Binder variants against a DUF192 domain-containing protein

Target, a DUF192 domain-containing protein: MSVFRSRPWQRFAAAFLALVLLQVSAAAQTQTEPLTIAARGASHGFAVEVMRDDEARSRGLMFRRTMAADHGMLFDFEKVAPVAMWMKNTYLSLDMLFIRADGTIARIAADTEPQSTRVIPSGEPVLAVLELNAGTAARLGIKAGDRVQHPLFKPR

Starting binder: QLLFQGNLSSFVKSILLMFIIDYKEIKRQNGEVTEEELKELTKEYIEDFKEYLKIIEKMQREYDAQ

Here is the predicted structure of the unmutated complex.
């Protein structure tokens, strides 16, 4: 005779497993975070996906056909270093904002050519890159020296 | 998308990850990757690696000289 009654313990374990799988499914959904850019005395808000691992940073916006005008992608490099970006497999034309650890924009590569394999360097060490739809920086008057506000950056 | 972050090993990792991402996308679109597609993809990434290695080494030297 088995001491292990299968139904009470298995129901408890099954309920726990179902709860864990539900949490994993919710966490697997793409999430956005608020980010703002202060430019020309105005503040501009975006909803950004944040790329925090090597595979996510390498993929970026590859294969995406559309992106909403108030959306973007923030590449979190975790350490300040010189970086290089490219447009391989990238159908959207983008503005790339290279951002220092203090949140100031070091350089903007505007209106990048879709599917180009030309190397786009940061020009100096940076902590992050923000990718927006092409023309956003020009339309909003965003320039090098302007400040990006997001928890990643530590203002001086 | 990210190609290089601060050192040669990150560049090598980026190239390998991009190859895998590209392979998976072809498979997603077509159901499988033909020998011809694999040969062309492999050739593309070998050529990219050789050319971009020169550019990355130059960038590294310029950074180290600061």
């Amino acid at each position: 005779m088995s001491v292990f009654r299968s139904r009470p313990w298995q129901r408890f374990a099954a309920a726990f497993l179902a709860l864990v799988l539900l949490q994993v499914s919710a966490a697997a959904q793409t999430q956005t975070e608020p980010l703002t850019i202060a430019a020309r005395g105005a503040s501009h808000g975006f909803a950004v996906e944040v790329m925090r691992d090597d595979e996510a940073r390498s993929r970026g916006l590859m294969f995406r056909r559309t992106m909403a005008a108030d959306h973007g992608m923030l590449f979190d490099f975790e350490k300040v270093a010189p970086v290089a970006m490219w447009m391989k497999n990238t159908y959207l034309s983008l503005d790339m904002l290279f951002i220092r650890a203090d949140g100031t924009i070091a350089r903007i590569a505007a209106d990048t050519e879709p599917q180009s394999t030309r190397v786009i360097p940061s020009g100096e060490p940076v902590l992050a890159v923000l990718e927006l739809n092409a023309g956003t920086a020009a339309r909003l008057g965003i320039k090098a020296g302007d400040r990006v506000q997001h928890p990643l950056f530590k203002p001086r | 998308q990210l190609l290089f972050q601060g050192n040669l090993s990150s560049f090598v990792k980026s190239i390998l990850l991009m190859f895998i991402i590209d392979y998976k996308e072809i498979k997603r679109q077509n159901g499988e990757v033909t020998e011809e597609e694999l040969k062309e993809l492999t050739k593309e990434y070998i050529e990219d690696f050789k050319e971009y290695l020169k550019i990355i080494e130059k960038m590294q030297r310029e950074y180290d000289a600061q």

All structures and outcomes here are computed predictions, and real binding may differ.

1. Binder M59, in the second helix, rests against target A84 and P121. Does M59V help or harm binding? Prediction: Neither, really, and the starting binder remains the parent. Valine only grazes target V119 and P121, which suggests that the contacts made by the longer methionine contribute little.

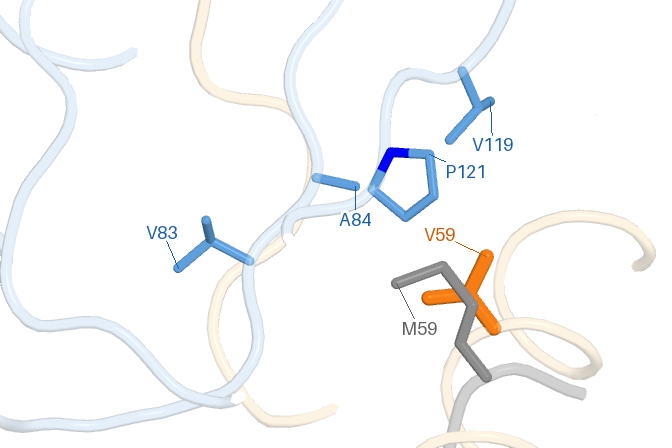
M59V beside target V83, A84, V119 and P121, with the old side chain gray, the new one orange and target residues blue. Here and below, any dashes link polar atoms that lie close in one sampled model; some don't hold up in repeat predictions, and the text doesn't count them.

2. Binder E44, in the second helix, forms a salt bridge with target K88. If we introduce E44L, should we expect the binder to improve? Prediction: No, expect a decline, so E44 stays. Leucine finds no steady contact with the target, and binder F4 loses touch with target P82. The likely cost is giving up an interaction with the lysine and getting nothing in exchange.

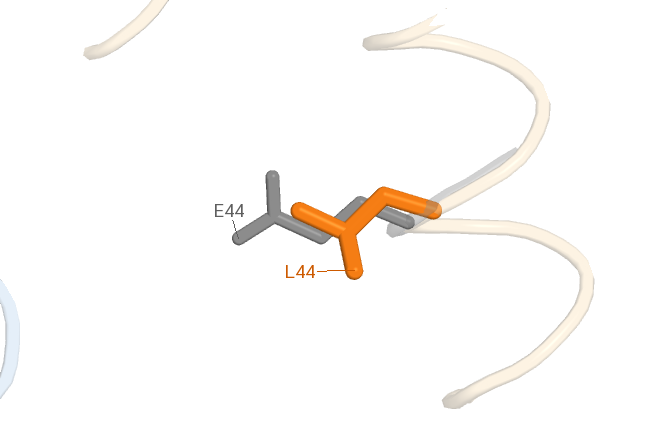
E44L, with the parent laid onto the new pose and no target residue near enough to draw.

3. Binder D48, a helical turn further on, also pairs with target K88. Does D48L sacrifice binding strength? Prediction: No, modelled strength is preserved, and the parent is unchanged. Leucine lies against target W86, K88 and T117. Binder D22 gains a salt bridge to target K88, while binder L3 loses target V119. The nonpolar contacts and substitute charge pair may offset the losses.

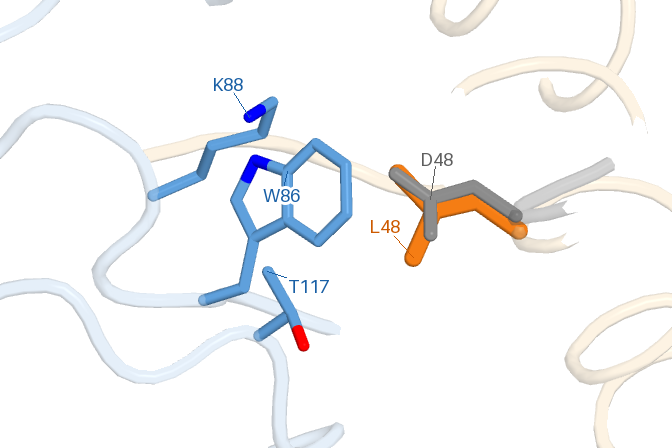
D48L with target W86, K88 and T117.

4. Does E44F, which puts an aromatic ring in place of the binder glutamate paired with target K88, strengthen binding? Prediction: No, computed binding stays about the same, and E44 is kept. The ring meets target K88 and T117. Binder Y45 and D48 lose their hold on that lysine, but binder D22 pairs with it. The salt bridge from position 44 thus seems dispensable when other contacts replace it.

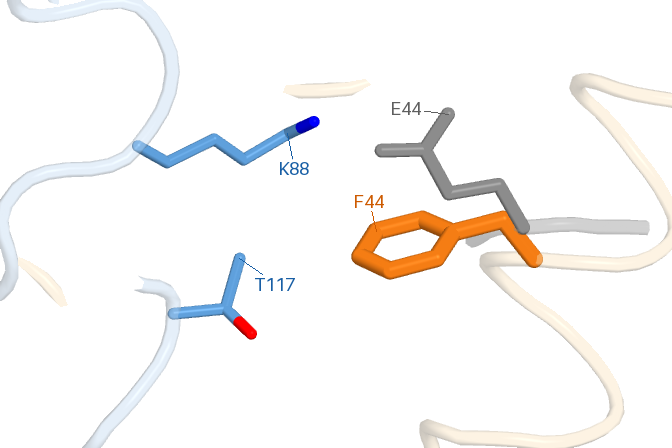
E44F with target K88 and T117.

5. Binder I21, in the first helix, sits against target S58, R59 and F63. How would I21H change the interaction? Prediction: It likely wouldn't, and the parent stands. Histidine touches target E55, S58 and R59 and hydrogen-bonds to the R59 backbone. On this largely polar surface, that may be an even trade for the contact with target F63.

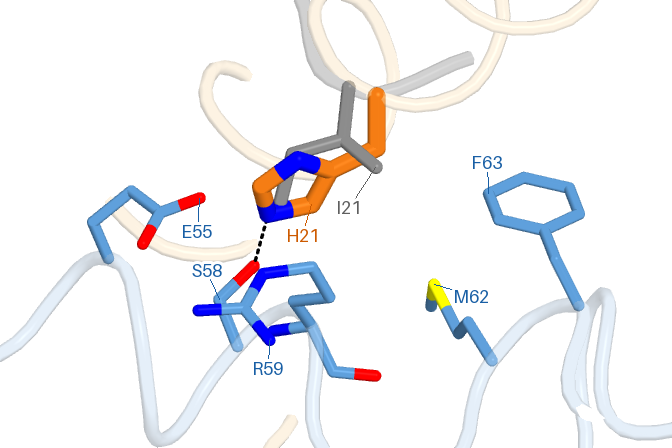
I21H with target E55, S58, R59, M62 and F63.

6. Binder F4, in the strand, covers target P82, V83 and A84 and shares a backbone hydrogen bond with A84. Is F4M a help or a harm? Prediction: Neither, so F4 stays. Methionine retains only the backbone bond, and binder Q1 shifts from target G60 and L61 toward S58, W86 and K88. The contacts do not make clear why the lost packing costs so little.

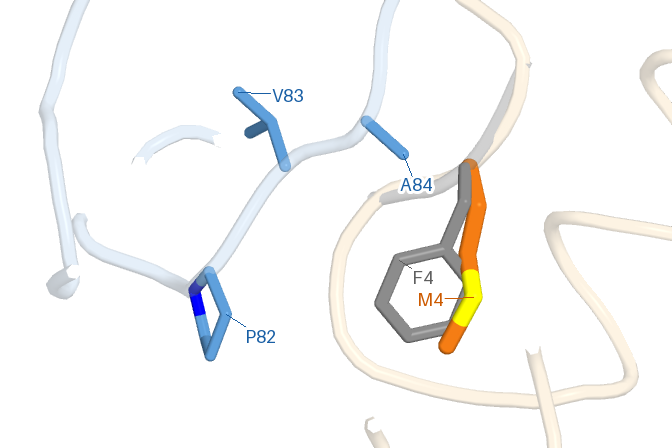
F4M with target P82, V83 and A84.

7. Binder Q1 nestles against target R59, G60, L61 and M62, with hydrogen bonds to E131 and the backbones of L61 and W86. Does Q1S give up binding strength? Prediction: No, strength is expected to hold, and the parent keeps Q1. Serine preserves the backbone bond with target W86 and adds hydrogen bonds to W86 and the S58 backbone. A small polar residue apparently compensates with nearer partners.

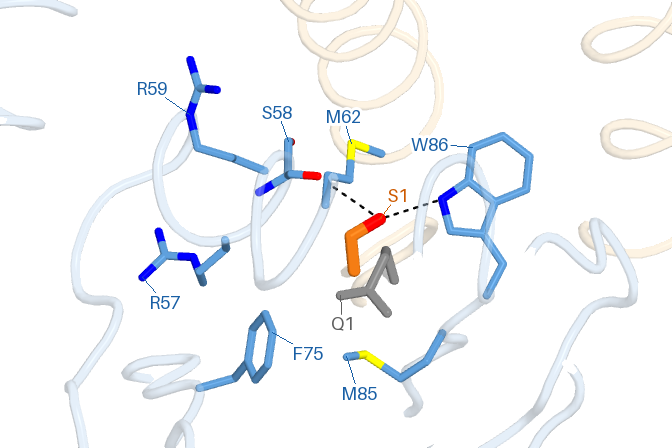
Q1S with target R57, S58, R59, M62, F75, M85 and W86.

8. Binder Y45, in the second helix, leans on target K88. Does Y45Q make binding stronger? Prediction: No, modelled binding gets weaker, and the mutation is dropped. Glutamine hardly reaches target K88, which loses its salt bridge with binder E44 and gains one with binder D22. Binder F4 also slips off target P82 and V83. The tyrosine ring may support the lysine's hydrocarbon stem and so steady the pose.

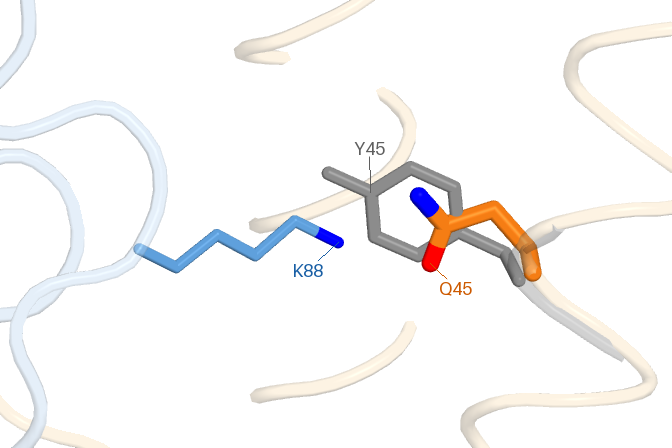
Y45Q with target K88, the parent laid onto the new pose.

9. Binder F4 lies along target P82, V83 and A84, bonded to the A84 backbone. How would F4W change the interaction with the target? Prediction: It would strengthen it greatly in the model, and this variant becomes the parent. Tryptophan keeps the same partners, while binder Q1 moves from target R59 and G60 toward S58, W86 and K88. A similar shift accompanies F4M without benefit, so the gain more likely comes from the broader ring covering this nonpolar patch more fully.

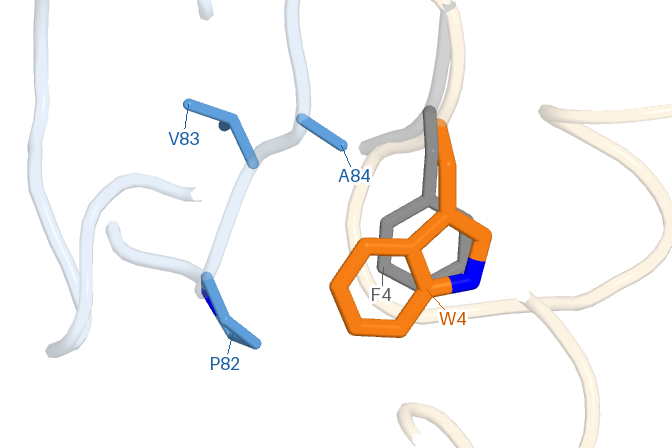
F4W with target P82, V83 and A84.

10. Binder Y52, in the second helix, touches target W86, T117 and V119 and hydrogen-bonds to the side chain and backbone of T117. Does Y52L help or harm the F4W parent? Prediction: It helps, and is carried forward. Leucine contacts only target W86. The lost contacts do not explain the gain, though a compact nonpolar residue may fit more easily beside the tryptophan, with no hydroxyl to pull out of water.

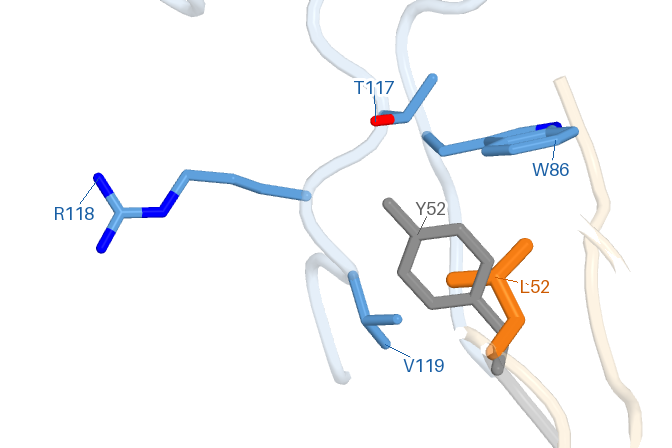
Y52L with target W86, T117, R118 and V119.

11. Binder I55, in the same helix, touches target V119. Should we expect an improvement from I55V? Prediction: No, expect no meaningful change, and I55 remains. Valine still reaches target V119, so the extra carbon of isoleucine probably adds little.

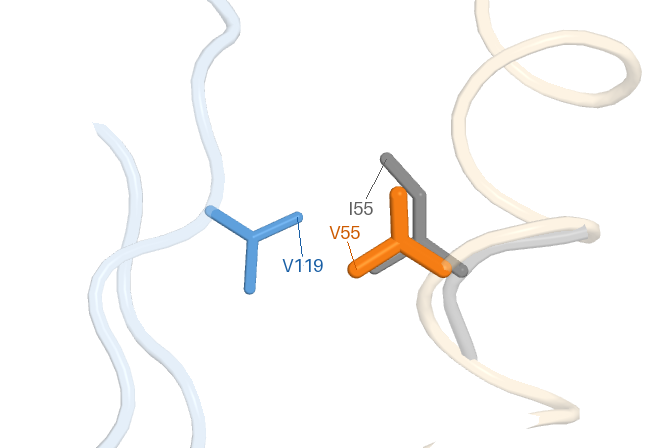
I55V with target V119.

12. Binder M18, in the first helix, contacts target S58 and W86 in the current parent. Does M18A sacrifice binding strength? Prediction: No, computed strength improves, and M18A joins the parent. Alanine just brushes target M62 and W86. Binder Q1 gives up its packing against target S58 and W86 and its bond to K88, returning to R59, G60 and the L61 backbone. Removing bulk may let the start of the binder strand settle more comfortably.

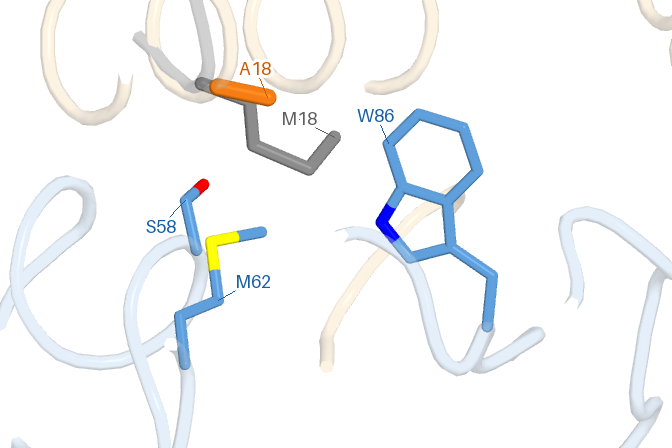
M18A with target S58, M62 and W86.

13. Binder Y63, near the end of the second helix, rests on target P82. Does Y63K strengthen binding? Prediction: No, binding is expected to stay about the same, and Y63 is retained. Lysine also meets target P82, though binder I56 loses target V119. The lysine's hydrocarbon stem seems an adequate substitute for the ring.

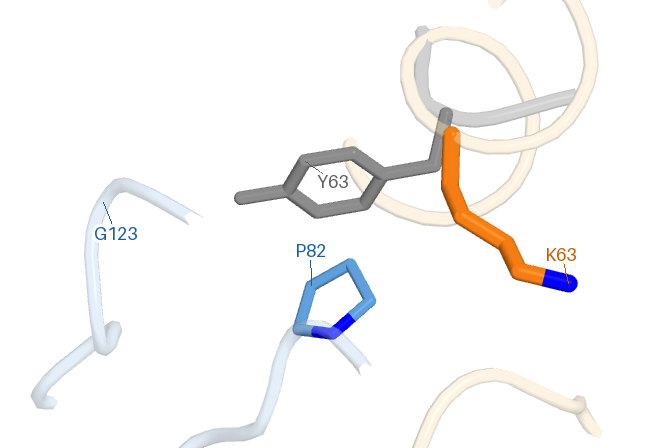
Y63K with target P82 and G123.

14. Binder L2, in the strand, fits against target R57, F77 and M85 and shares a backbone hydrogen bond with R57. How would L2W alter the interaction? Prediction: Probably very little, so L2 stays. Tryptophan keeps the backbone bond and target R57 and F77, exchanging M85 for D54 and S58. Binder D22 loses target F63. The larger ring appears to redistribute contacts without improving the fit.

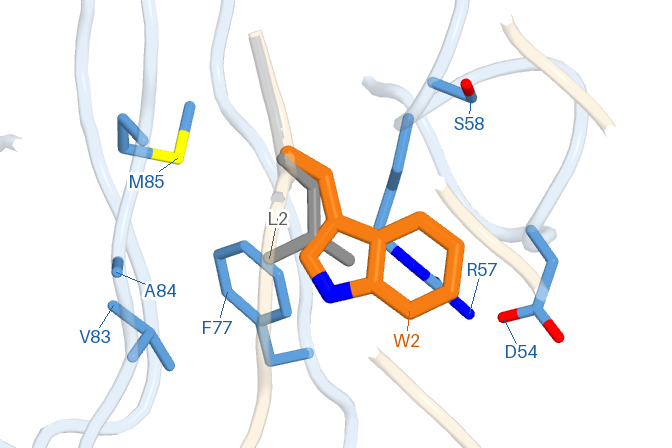
L2W with target D54, R57, S58, F77, V83, A84 and M85.

15. Binder D22, in the first helix, touches target F63 and hydrogen-bonds to target N89. Put plainly, does D22E help or harm? Prediction: Neither, and the parent is unchanged. Glutamate keeps both interactions, suggesting room for either length of acidic side chain.

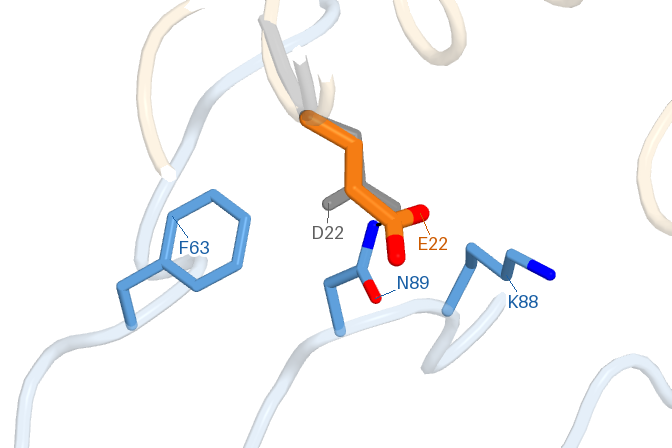
D22E with target F63, K88 and N89.

16. Binder L3 sits against target M85 and W86, and its backbone pairs with that of target A84. If we introduce L3W, should the binder improve? Prediction: No, expect a large decline, so L3 is kept. Tryptophan holds those contacts and also presses on target A84 and V119. However, binder Q5, D22 and I56 lose contact with target V83, F63 and V119, respectively. The ring is probably too large for the space and disturbs the surrounding fit.

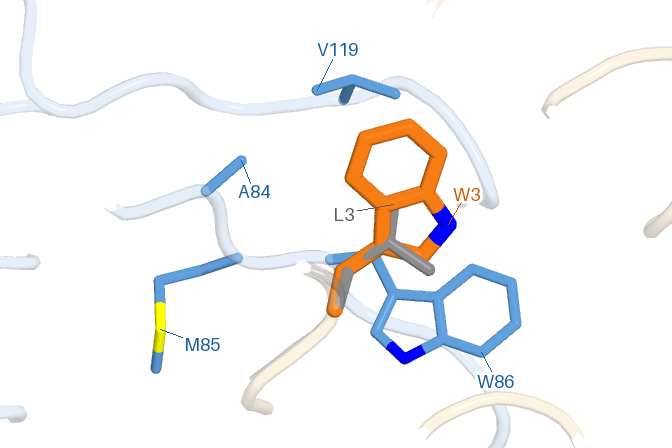
L3W with target A84, M85, W86 and V119.

17. Does L3D, which replaces the same binder leucine beside target A84, M85 and W86 with a short acid, cost binding strength? Prediction: Yes, a great deal of modelled strength is lost, and the parent stands. Aspartate leaves all those partners, forming a salt bridge with target R57 and touching F77, close to the like charge of target D54. Binder Q1 is displaced too. A charge seems ill suited to the leucine's nonpolar site, shifting the strand out of its pairing.

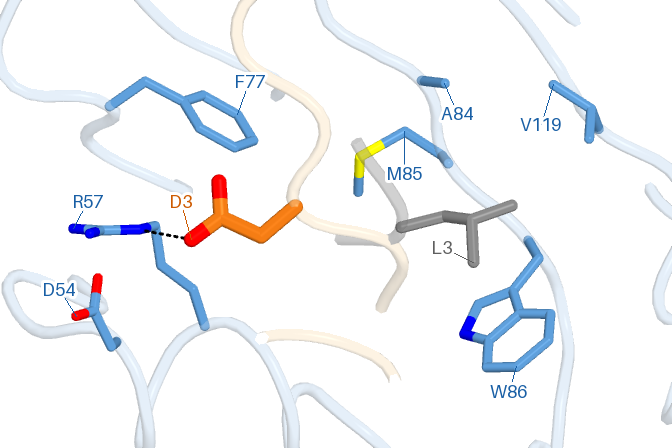
L3D with target D54, R57, F77, A84, M85, W86 and V119.

18. Binder Q1 lies along target R59 through M62 and, in this parent, hydrogen-bonds to target T90, E131 and the backbones of L61 and W86. Does Q1F strengthen binding? Prediction: No, computed binding weakens, and Q1 stays. Phenylalanine keeps the packing and the backbone bond to target W86, and also fits against target F75, T90, L94 and E131, but the side-chain hydrogen bonds vanish. Binder L2 loses target M85, and binder D22 loses target F63. The ring likely covers polar groups without offering them a partner.

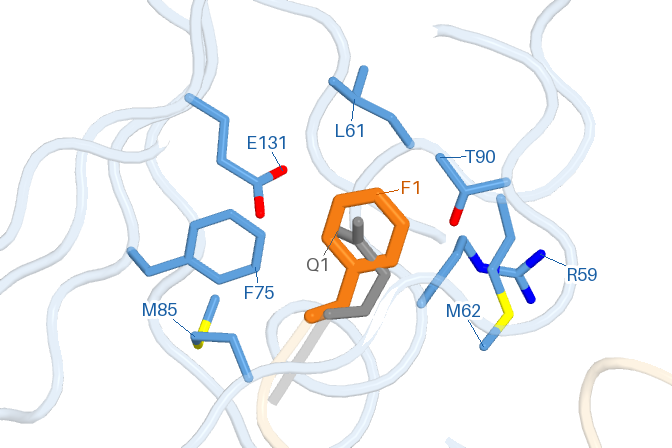
Q1F with target R59, L61, M62, F75, M85, T90 and E131, the parent laid onto the new pose.

The best design overall is F4W+M18A+Y52L. It is predicted to bind far better than the starting binder, and its interface is modelled with confidence.

Final binder: QLLWQGNLSSFVKSILLAFIIDYKEIKRQNGEVTEEELKELTKEYIEDFKELLKIIEKMQREYDAQ

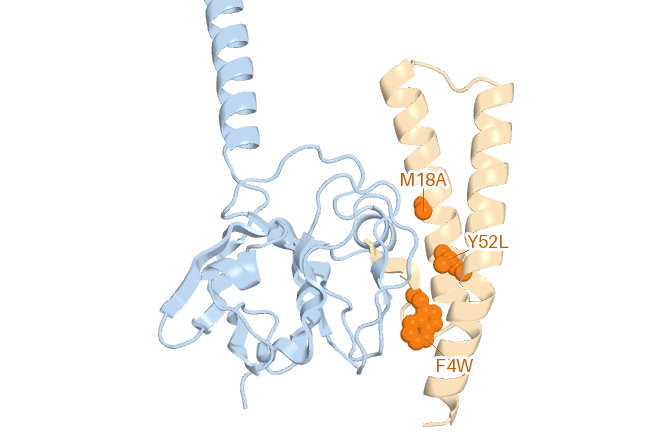
The whole final complex, with the target pale blue, the binder pale orange and side chains that differ from the start as orange spheres.

The predictions favor a binder whose opening strand makes backbone hydrogen bonds to target R57, A84 and W86. Along that strand, they prefer a polar residue such as glutamine or serine at position 1, leucine at position 3, and tryptophan at position 4 to cover target P82, V83 and A84. Binder position 2 accepts leucine or tryptophan.

In the helices, the predictions favor less bulk beside target W86, with alanine at binder position 18 and leucine at 52. Around target K88, they favor keeping binder Y45 and a residue at 44 that stays in touch with the lysine, whether by charge or by packing. Binder positions 21, 22, 48, 55, 59 and 63 each tolerate the one substitution tried, without gain.

The choices to avoid, by these predictions, are above all a bulky ring or an acid at binder position 3, and then phenylalanine at position 1 or replacements at 44 and 45 that let go of target K88.